# Antibody mutants against a salmonid CARD protein

The target is a CARD domain-containing protein from Salmoninae.

Target (residues unprefixed): MAAEGLNKERVNMVKRLTEANIKCLVDILFSKNVINQFEKEAIMEAHGRADKARFLVDITYAKGERASELMITLLKEVDPTLYNDIFLRTDSMDCMDGSTVFNMR

Starting Fv (heavy chain H:, light chain L:, each numbered sequentially): VH: QVQLVQSGAEVKKPGASVKVSCKAFGYTFTRSGIHWVRQAPGQGLEWVGWILSGSGKTNYAQKFQGRVTMTRDTSISTAYMELSRLRSDDTAVYYCARPDISGARTDIWGQGTMVTVSS VL: DIQMTQSPSSVSASVGDRVTIACRASESNEFNLNWYQQRPGKAPQLLIYAASRLLSGVPSRFSGSGSGTDFTLTINSLQPEDFATYYCQQDYDNQMTFGGGTKLEIK

In silico complex, binder last:
């Protein structure tokens, strides 16, 4: 479930979203009317990148399943490497001792 | 505990101004905002505007544009709404409310401030 | 501004009844609709946000539905404490308008 997945990865999102990622995601979410003007301004006026990321993730999560799904989909387009690291590999453990693993990247 | 405490009732004459205060307790005032909503006697709710407590950025309902000014004092965790050129149909209870995490849906309300405009 | 029209303006009902209140927006506001309850002499309180999501602590007899322009609040098995005025509010655009309200009275 998208909202649960977003919330599960909250800490990683906060640590790794760049200022550029945040601005782009906020602009798209606002243009698609997922967040309103109050929410957009609150995110962008937060002190520092980490607080902006916290507000962005927390507001999107609170908006529900469809908002959370859109945010994750947008992250895939905005920063595919970060999307892959957070949402495709969150519970993967690769064994590099010579064993064959299904998730070879 | 989280709460919003508003200033007391006011009686004003037409043409005057009124400034209502809303003091915040129990949370970090500058990391949130305040919505103002009014309700004339026997009537429905009417959104007046919002202020971001940290930056002071505002957005007003079109009906009040040019007559309302929202400000805040971060040193005392207080938001203000000033309405000028009062007329009798501005008689209402004025509420401040803190939004929840999403910013627009308000779950903490002040007790309301009655503003009466009469000759 | 998106205008919000509530209907009916008042409803008489008995404890145990099911009541449905409608809210219509002049333009689509997608899922950006909130429902508030206001008991006489009290400040409003949020019940439902994002059209259908109950705020924590709100009884499950309350439900919201709809999207776009047509929204409903449903109260199953009315209780004495549910007799109040109900308001919808859009938070889609910058104007955050309320509906005119629906007063729910004891028959």
């Amino acid at each position: 479930m998208a909202a649960e997945g977003l919330n599960k990865e909250r800490v990683n999102m906060v640590k790794r979203l760049t200022e550029a990622n945040i601005k782009c995601l906020v602009d798209i979410l606002f243009s698609k009317n997922v967040i309103n003007q109050f929410e957009k301004e609150a995110i962008m006026e937060a002190h520092g990148r980490a607080d902006k990321a916290r507000f962005l993730v927390d507001i999107t999560y609170a908006k529900g399943e469809r908002a959370s799904e859109l945010m994750i989909t947008l992250l895939k387009e905005v920063d595919p490497t970060l999307y892959n690291d957070i949402f495709l590999r969150t519970d993967s453990m690769d064994c590099m001792d010579g064993s064959t693993v299904f998730n070879m990247r | 505990q989280v709460q919003l405490v508003q200033s007391g009732a006011e009686v004003k004459k037409p043409g005057a101004s009124v400034k209502v205060s809303c003091k915040a307790f129990g949370y970090t005032f500058t990391r949130s905002g305040i919505h103002w909503v009014r309700q004339a006697p026997g009537q429905g709710l009417e959104w007046v505007g919002w202020i971001l407590s940290g930056s002071g950025k505002t957005n007003y309902a079109q009906k009040f544009q040019g007559r309302v000014t929202m400000t805040r004092d971060t040193s005392i965790s207080t938001a203000y709404m000033e309405l000028s050129r009062l007329r009798s149909d501005d008689t209402a209870v004025y509420y401040c409310a803190r939004p929840d995490i999403s910013g627009a849906r308000t779950d903490i309300w002040g007790q309301g401030t009655m503003v009466t405009v009469s000759s | 501004d998106i205008q919000m029209t509530q209907s009916p303006s008042s409803v008489s009902a008995s404890v145990g009844d099911r009541v449905t209140i409608a809210c219509r927006a002049s333009e689509s506001n997608e899922f950006n609709l909130n429902w508030y309850q206001q008991r006489p002499g009290k400040a409003p309180q949020l019940l439902i946000y994002a059209a259908s999501r109950l705020l924590s602590g709100v009884p499950s007899r309350f439900s919201g539905s709809g999207s776009g322009t047509d929204f409903t609040l449903t109260i199953n098995s009315l209780q004495p404490e549910d007799f109040a005025t109900y308001y919808c509010q859009q938070d889609y655009d910058n104007q955050m308008t309320f509906g005119g309200g629906t007063k729910l009275e004891i028959k």

Every structure and binding effect here is a computational prediction rather than a measurement.

## H:I51W

Problem: Does H:I51W improve or worsen binding?

Solution: It is predicted to worsen it greatly. H:I51 in CDR-H2 only grazes F38, and the mutant cannot be placed confidently. Bulky tryptophan may displace its neighbours H:W50 and H:L52, which both rest against F38.

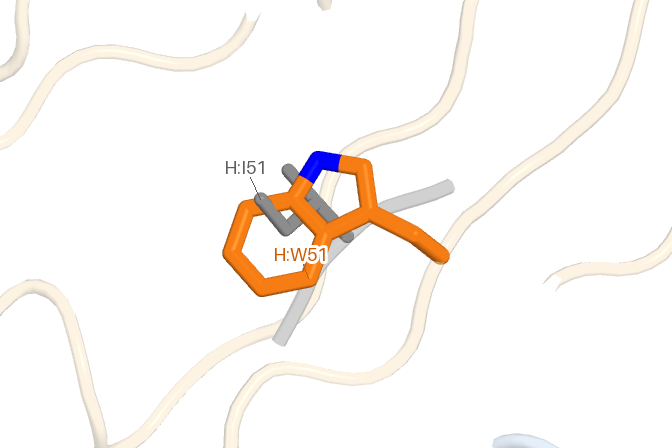
H:I51W, with the old side chain gray and the new orange; target residues, blue in close-ups, are too distant to appear. Throughout, dashed lines are the polar contacts of just the one model drawn; the text goes by what most predictions agree on, which may be fewer bonds.

## L:Y49D

Problem: Is L:Y49D likely to improve, impair or maintain binding?

Solution: Expect severe impairment. Framework residue L:Y49 brushes A62, and aspartate leaves no reliable pose. Charge may be costly where an aromatic ring borders the interface.

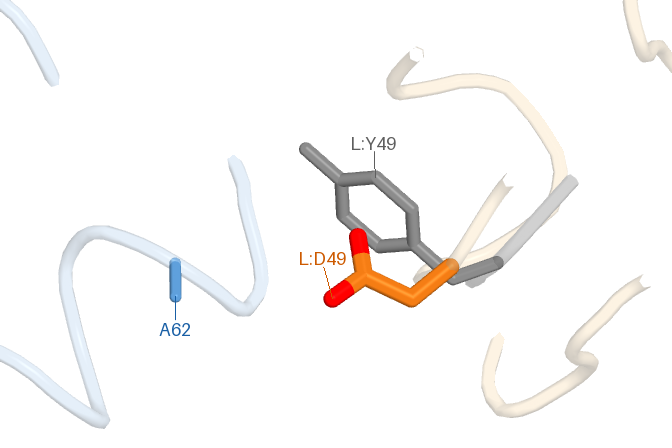
L:Y49D beside target A62.

## H:A104G + L:F31V + L:N32D

Problem: Is this mutant predicted to strengthen or weaken binding?

Solution: Neither; predicted binding holds, and the baseline stays. The pose shifts, and H:G104 loses alanine's faint contacts. In CDR-L1, L:V31 meets V34 and K63 instead of R66. L:D32 trades hydrogen bonds with N33 and K63 for bonds to the K63 and E65 backbones. Gains and losses may cancel.

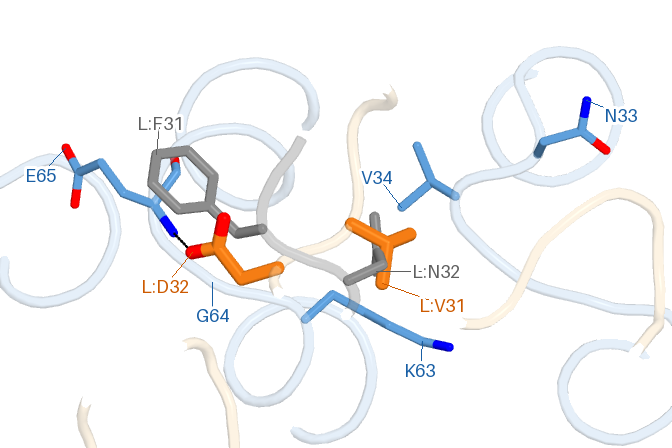
L:N32D and L:F31V near N33, V34 and K63–E65, with the old binder overlaid on the new pose.

## L:D93G

Problem: Can you tell whether L:D93G improves or worsens binding?

Solution: It greatly improves predicted binding and becomes the baseline. L:D93 in CDR-L3 has no stable partner, and glycine merely skims F30 and Q37. CDR-L1, however, gains hydrogen bonds to the N33 and V34 backbones, while CDR-L3 loses bonds to N36 and Q37. Added flexibility or removed charge may let the light chain settle better.

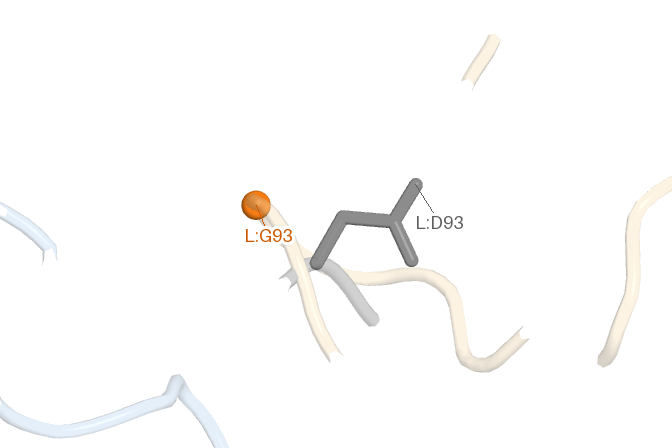
L:D93G, with no target residue near enough to draw.

## H:S55G + L:N29S + L:A50K

Problem: Do these mutations improve, impair or maintain binding?

Solution: They are expected to impair it sharply. In the baseline, H:S55 hydrogen-bonds to E45, L:N29 bonds to the N33 backbone, and L:A50 lies against K63. The mutant has no dependable pose. Lysine beside K63 could be repelled, but no single mutation can be blamed.

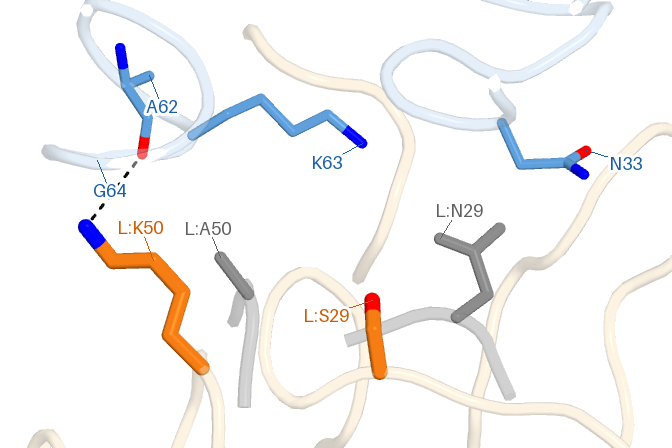
L:A50K and L:N29S with N33 and A62–G64.

## L:E30Y

Problem: Should L:E30Y strengthen or weaken binding?

Solution: It is predicted to weaken it greatly. Tyrosine leans on V34 but gives up glutamate's salt bridge to R66, and neighbouring L:N29 and L:F31 lose contacts. The charge pair probably helps position CDR-L1.

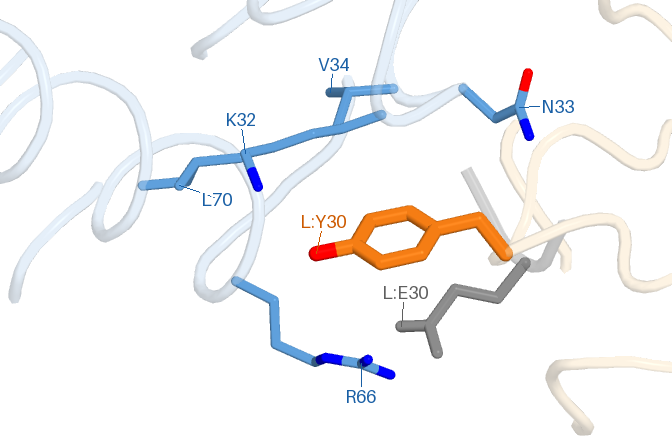
L:E30Y among K32–V34, R66 and L70.

## H:G103K + L:R53F + L:D91S

Problem: Does this combination improve or worsen binding?

Solution: It improves modelled binding, and all three mutations carry forward. H:K103 packs against D58, which glycine only grazes, although it approaches the like-charged R10. L:F53 keeps contact with A62 without arginine's hydrogen bond, and L:S91 likewise touches N36 without aspartate's. CDR-H2 gains contacts with E45. This comparison cannot apportion the credit.

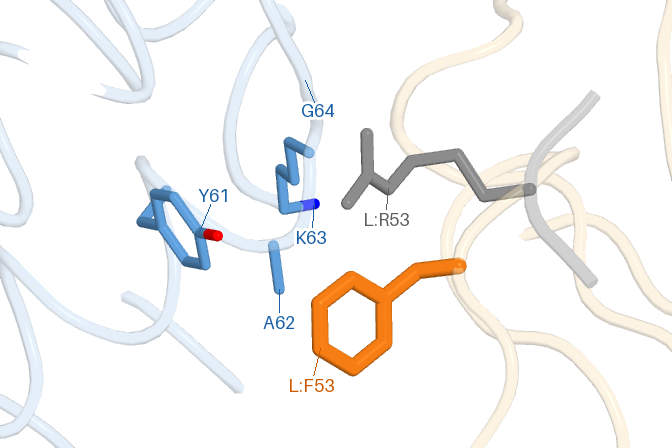
L:R53F beside Y61–G64.

## L:G93N

Problem: Will L:G93N improve, impair or maintain binding?

Solution: Computed binding falls steeply. In the current baseline, L:G93 makes a backbone-to-backbone hydrogen bond with Q37, whereas asparagine holds no lasting contact. Since aspartate also fares poorly, the loop may need a shape that favors glycine.

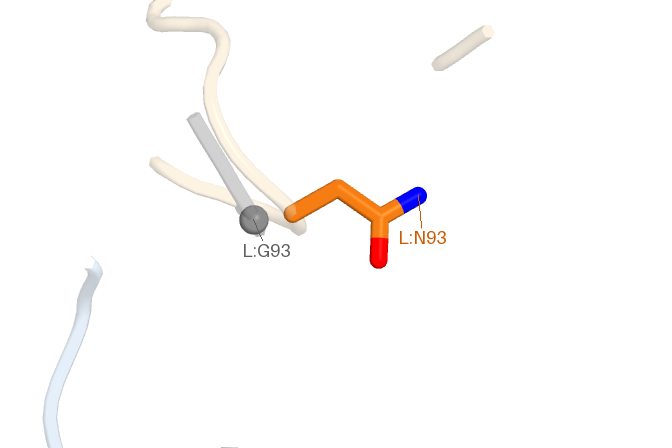
L:G93N, with no target residue within drawing range.

## H:G54N

Problem: Is H:G54N predicted to strengthen or weaken binding?

Solution: Neither; the prediction hardly moves, so glycine stays. Both residues only brush E45, suggesting that this CDR-H2 position is peripheral.

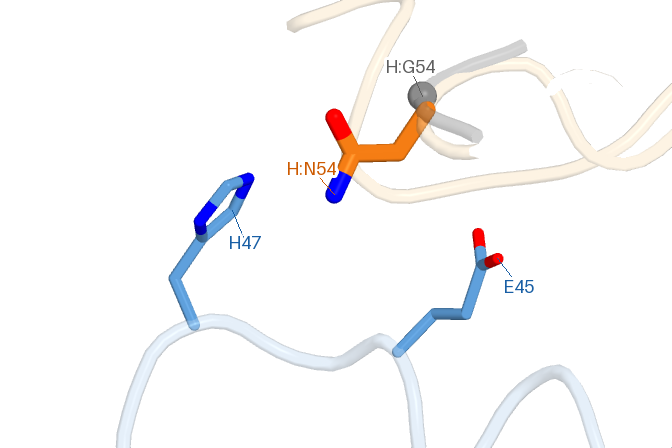
H:G54N near target E45 and H47.

## H:P99H

Problem: Can you tell me whether H:P99H improves or worsens binding to the target?

Solution: It is predicted to improve it, and histidine joins the baseline. Both residues sit against F38, so the benefit may come from reshaping CDR-H3 once rigid proline is gone. H:A104 now reaches I59, H:R31 reaches F55 and H:K57 reaches E45, though other contacts lapse, including the H:S55 hydrogen bond to E45.

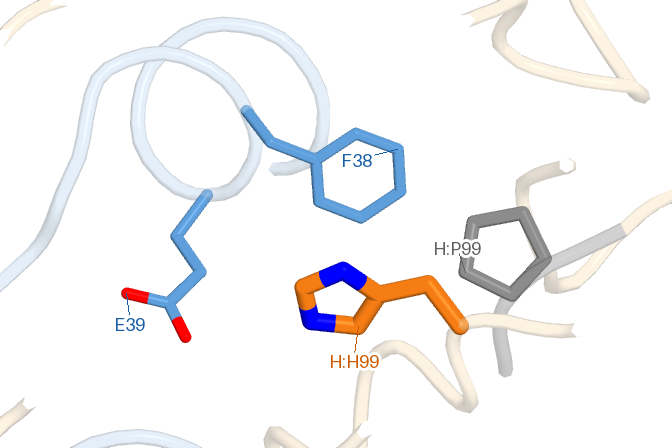
H:P99H with F38 and E39.

## H:G33F + L:E30Q + L:Y92P

Problem: Would you expect this set to improve, impair or maintain binding?

Solution: Expect a large impairment. H:F33 presses onto F38 and A42, possibly crowding out H:L52 and H:I101, which both lose F38. L:Q30 forfeits the R66 salt bridge, and L:P92 loses tyrosine's packing against N33. Any of these could contribute.

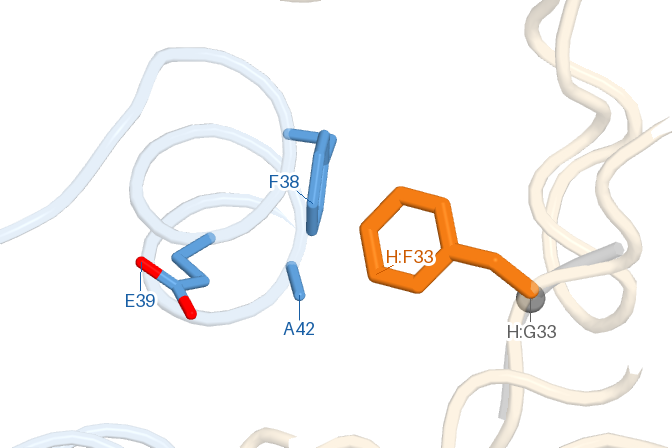
H:G33F facing F38, E39 and A42.

## H:K103G

Problem: Does H:K103G strengthen or weaken binding?

Solution: It is predicted to weaken it. This reversal isolates the lysine and supports keeping it. Both residues only skim A62 here, so apart from H:K57 losing its packing against E45, the contacts explain little.

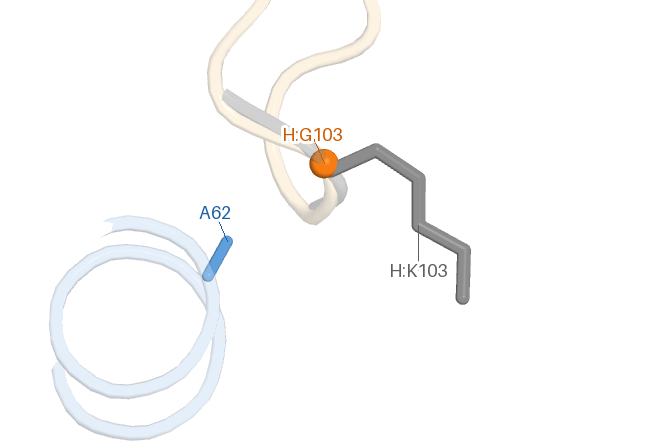
H:K103G near A62.

## H:R31Y

Problem: Can you tell whether H:R31Y improves or worsens binding?

Solution: Neither; it looks neutral in the prediction, and arginine stays. Tyrosine in CDR-H1 drops both the D51 salt bridge and the F55 contact, while H:S102 picks up D58. That bridge may be dispensable, or its loss offset.

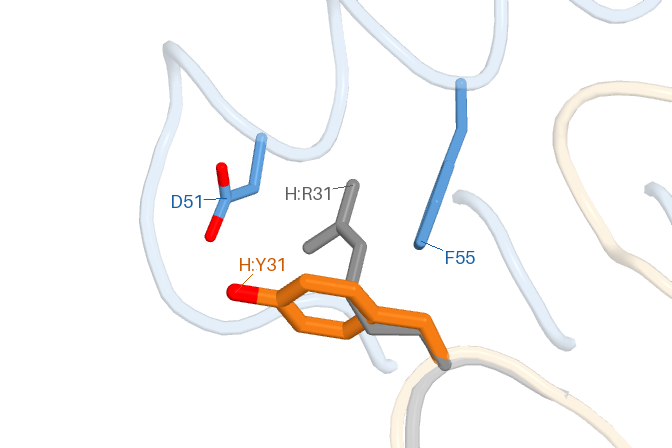
H:R31Y with D51 and F55.

## H:I101L + L:N32T + L:Y49I

Problem: Is this mutant likely to improve, impair or maintain binding?

Solution: Modelled binding suffers badly. H:L101 retains F38, A42 and F55, and L:I49 grazes A62 as tyrosine does. L:T32, however, loses asparagine's hydrogen bonds to N36, K63 and the N33 and V34 backbones. That is the likeliest cause, though it is not isolated.

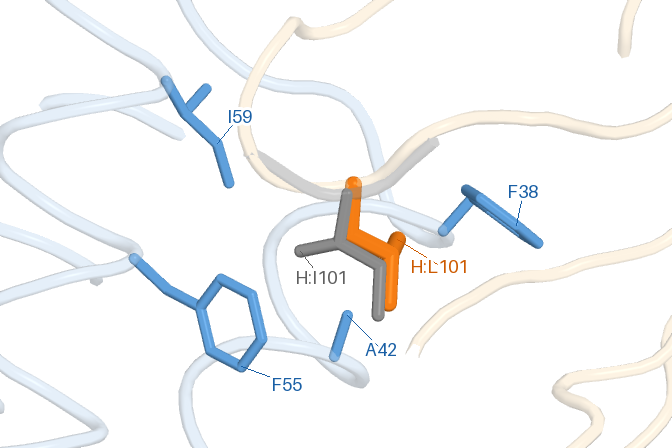
H:I101L among F38, A42, F55 and I59.

## H:H99M + L:N32T + L:N94S

Problem: Should these mutations strengthen or weaken binding?

Solution: They are predicted to weaken it greatly. H:M99 keeps F38 and L:S94 keeps Q37, but L:T32 again sheds its hydrogen bonds. New bonds from L:S91 to N33 and N36 apparently cannot compensate. Short, branched threonine may lack the amide's reach, although the other mutations could also matter.

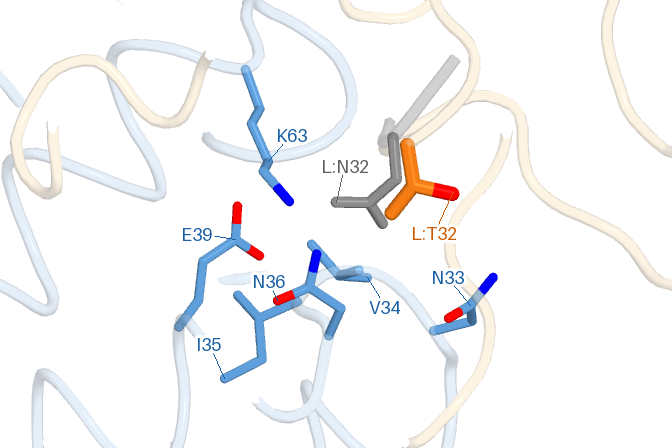
L:N32T beside N33–N36, E39 and K63.

## What the target wants

The best design carries H:P99H + H:G103K + L:R53F + L:D91S + L:D93G. It is predicted to bind far better than the start, with a confidently modelled interface.

Final Fv: VH: QVQLVQSGAEVKKPGASVKVSCKAFGYTFTRSGIHWVRQAPGQGLEWVGWILSGSGKTNYAQKFQGRVTMTRDTSISTAYMELSRLRSDDTAVYYCARHDISKARTDIWGQGTMVTVSS VL: DIQMTQSPSSVSASVGDRVTIACRASESNEFNLNWYQQRPGKAPQLLIYAASFLLSGVPSRFSGSGSGTDFTLTINSLQPEDFATYYCQQSYGNQMTFGGGTKLEIK

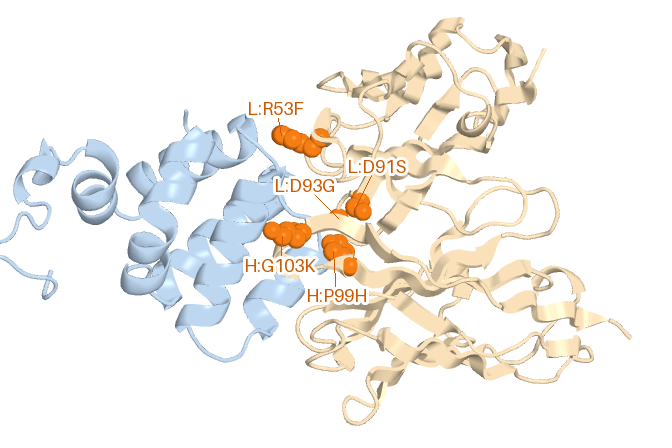
The final complex, with the target pale blue, the binder pale orange and mutated side chains as orange spheres.

On the heavy chain, the predictions favor aromatic and hydrophobic packing around helical F38, supplied by H:W50, H:L52, H:H99 and H:I101, with H:K57 pairing with E41 and E45. They prefer histidine to proline at H:99 and lysine to glycine at H:103, while H:31 and H:54 tolerate the replacements tried.

On the light chain, they favor an acid at L:30 facing R66, glycine at L:93 against the Q37 backbone, and probably asparagine at L:32 to bond with the N33–N36 loop.

They disfavor tryptophan at H:51, aspartate at L:49 and, less certainly, bulk at H:33 or positive charge at L:50. Even a residue that scarcely meets the target can be costly to replace.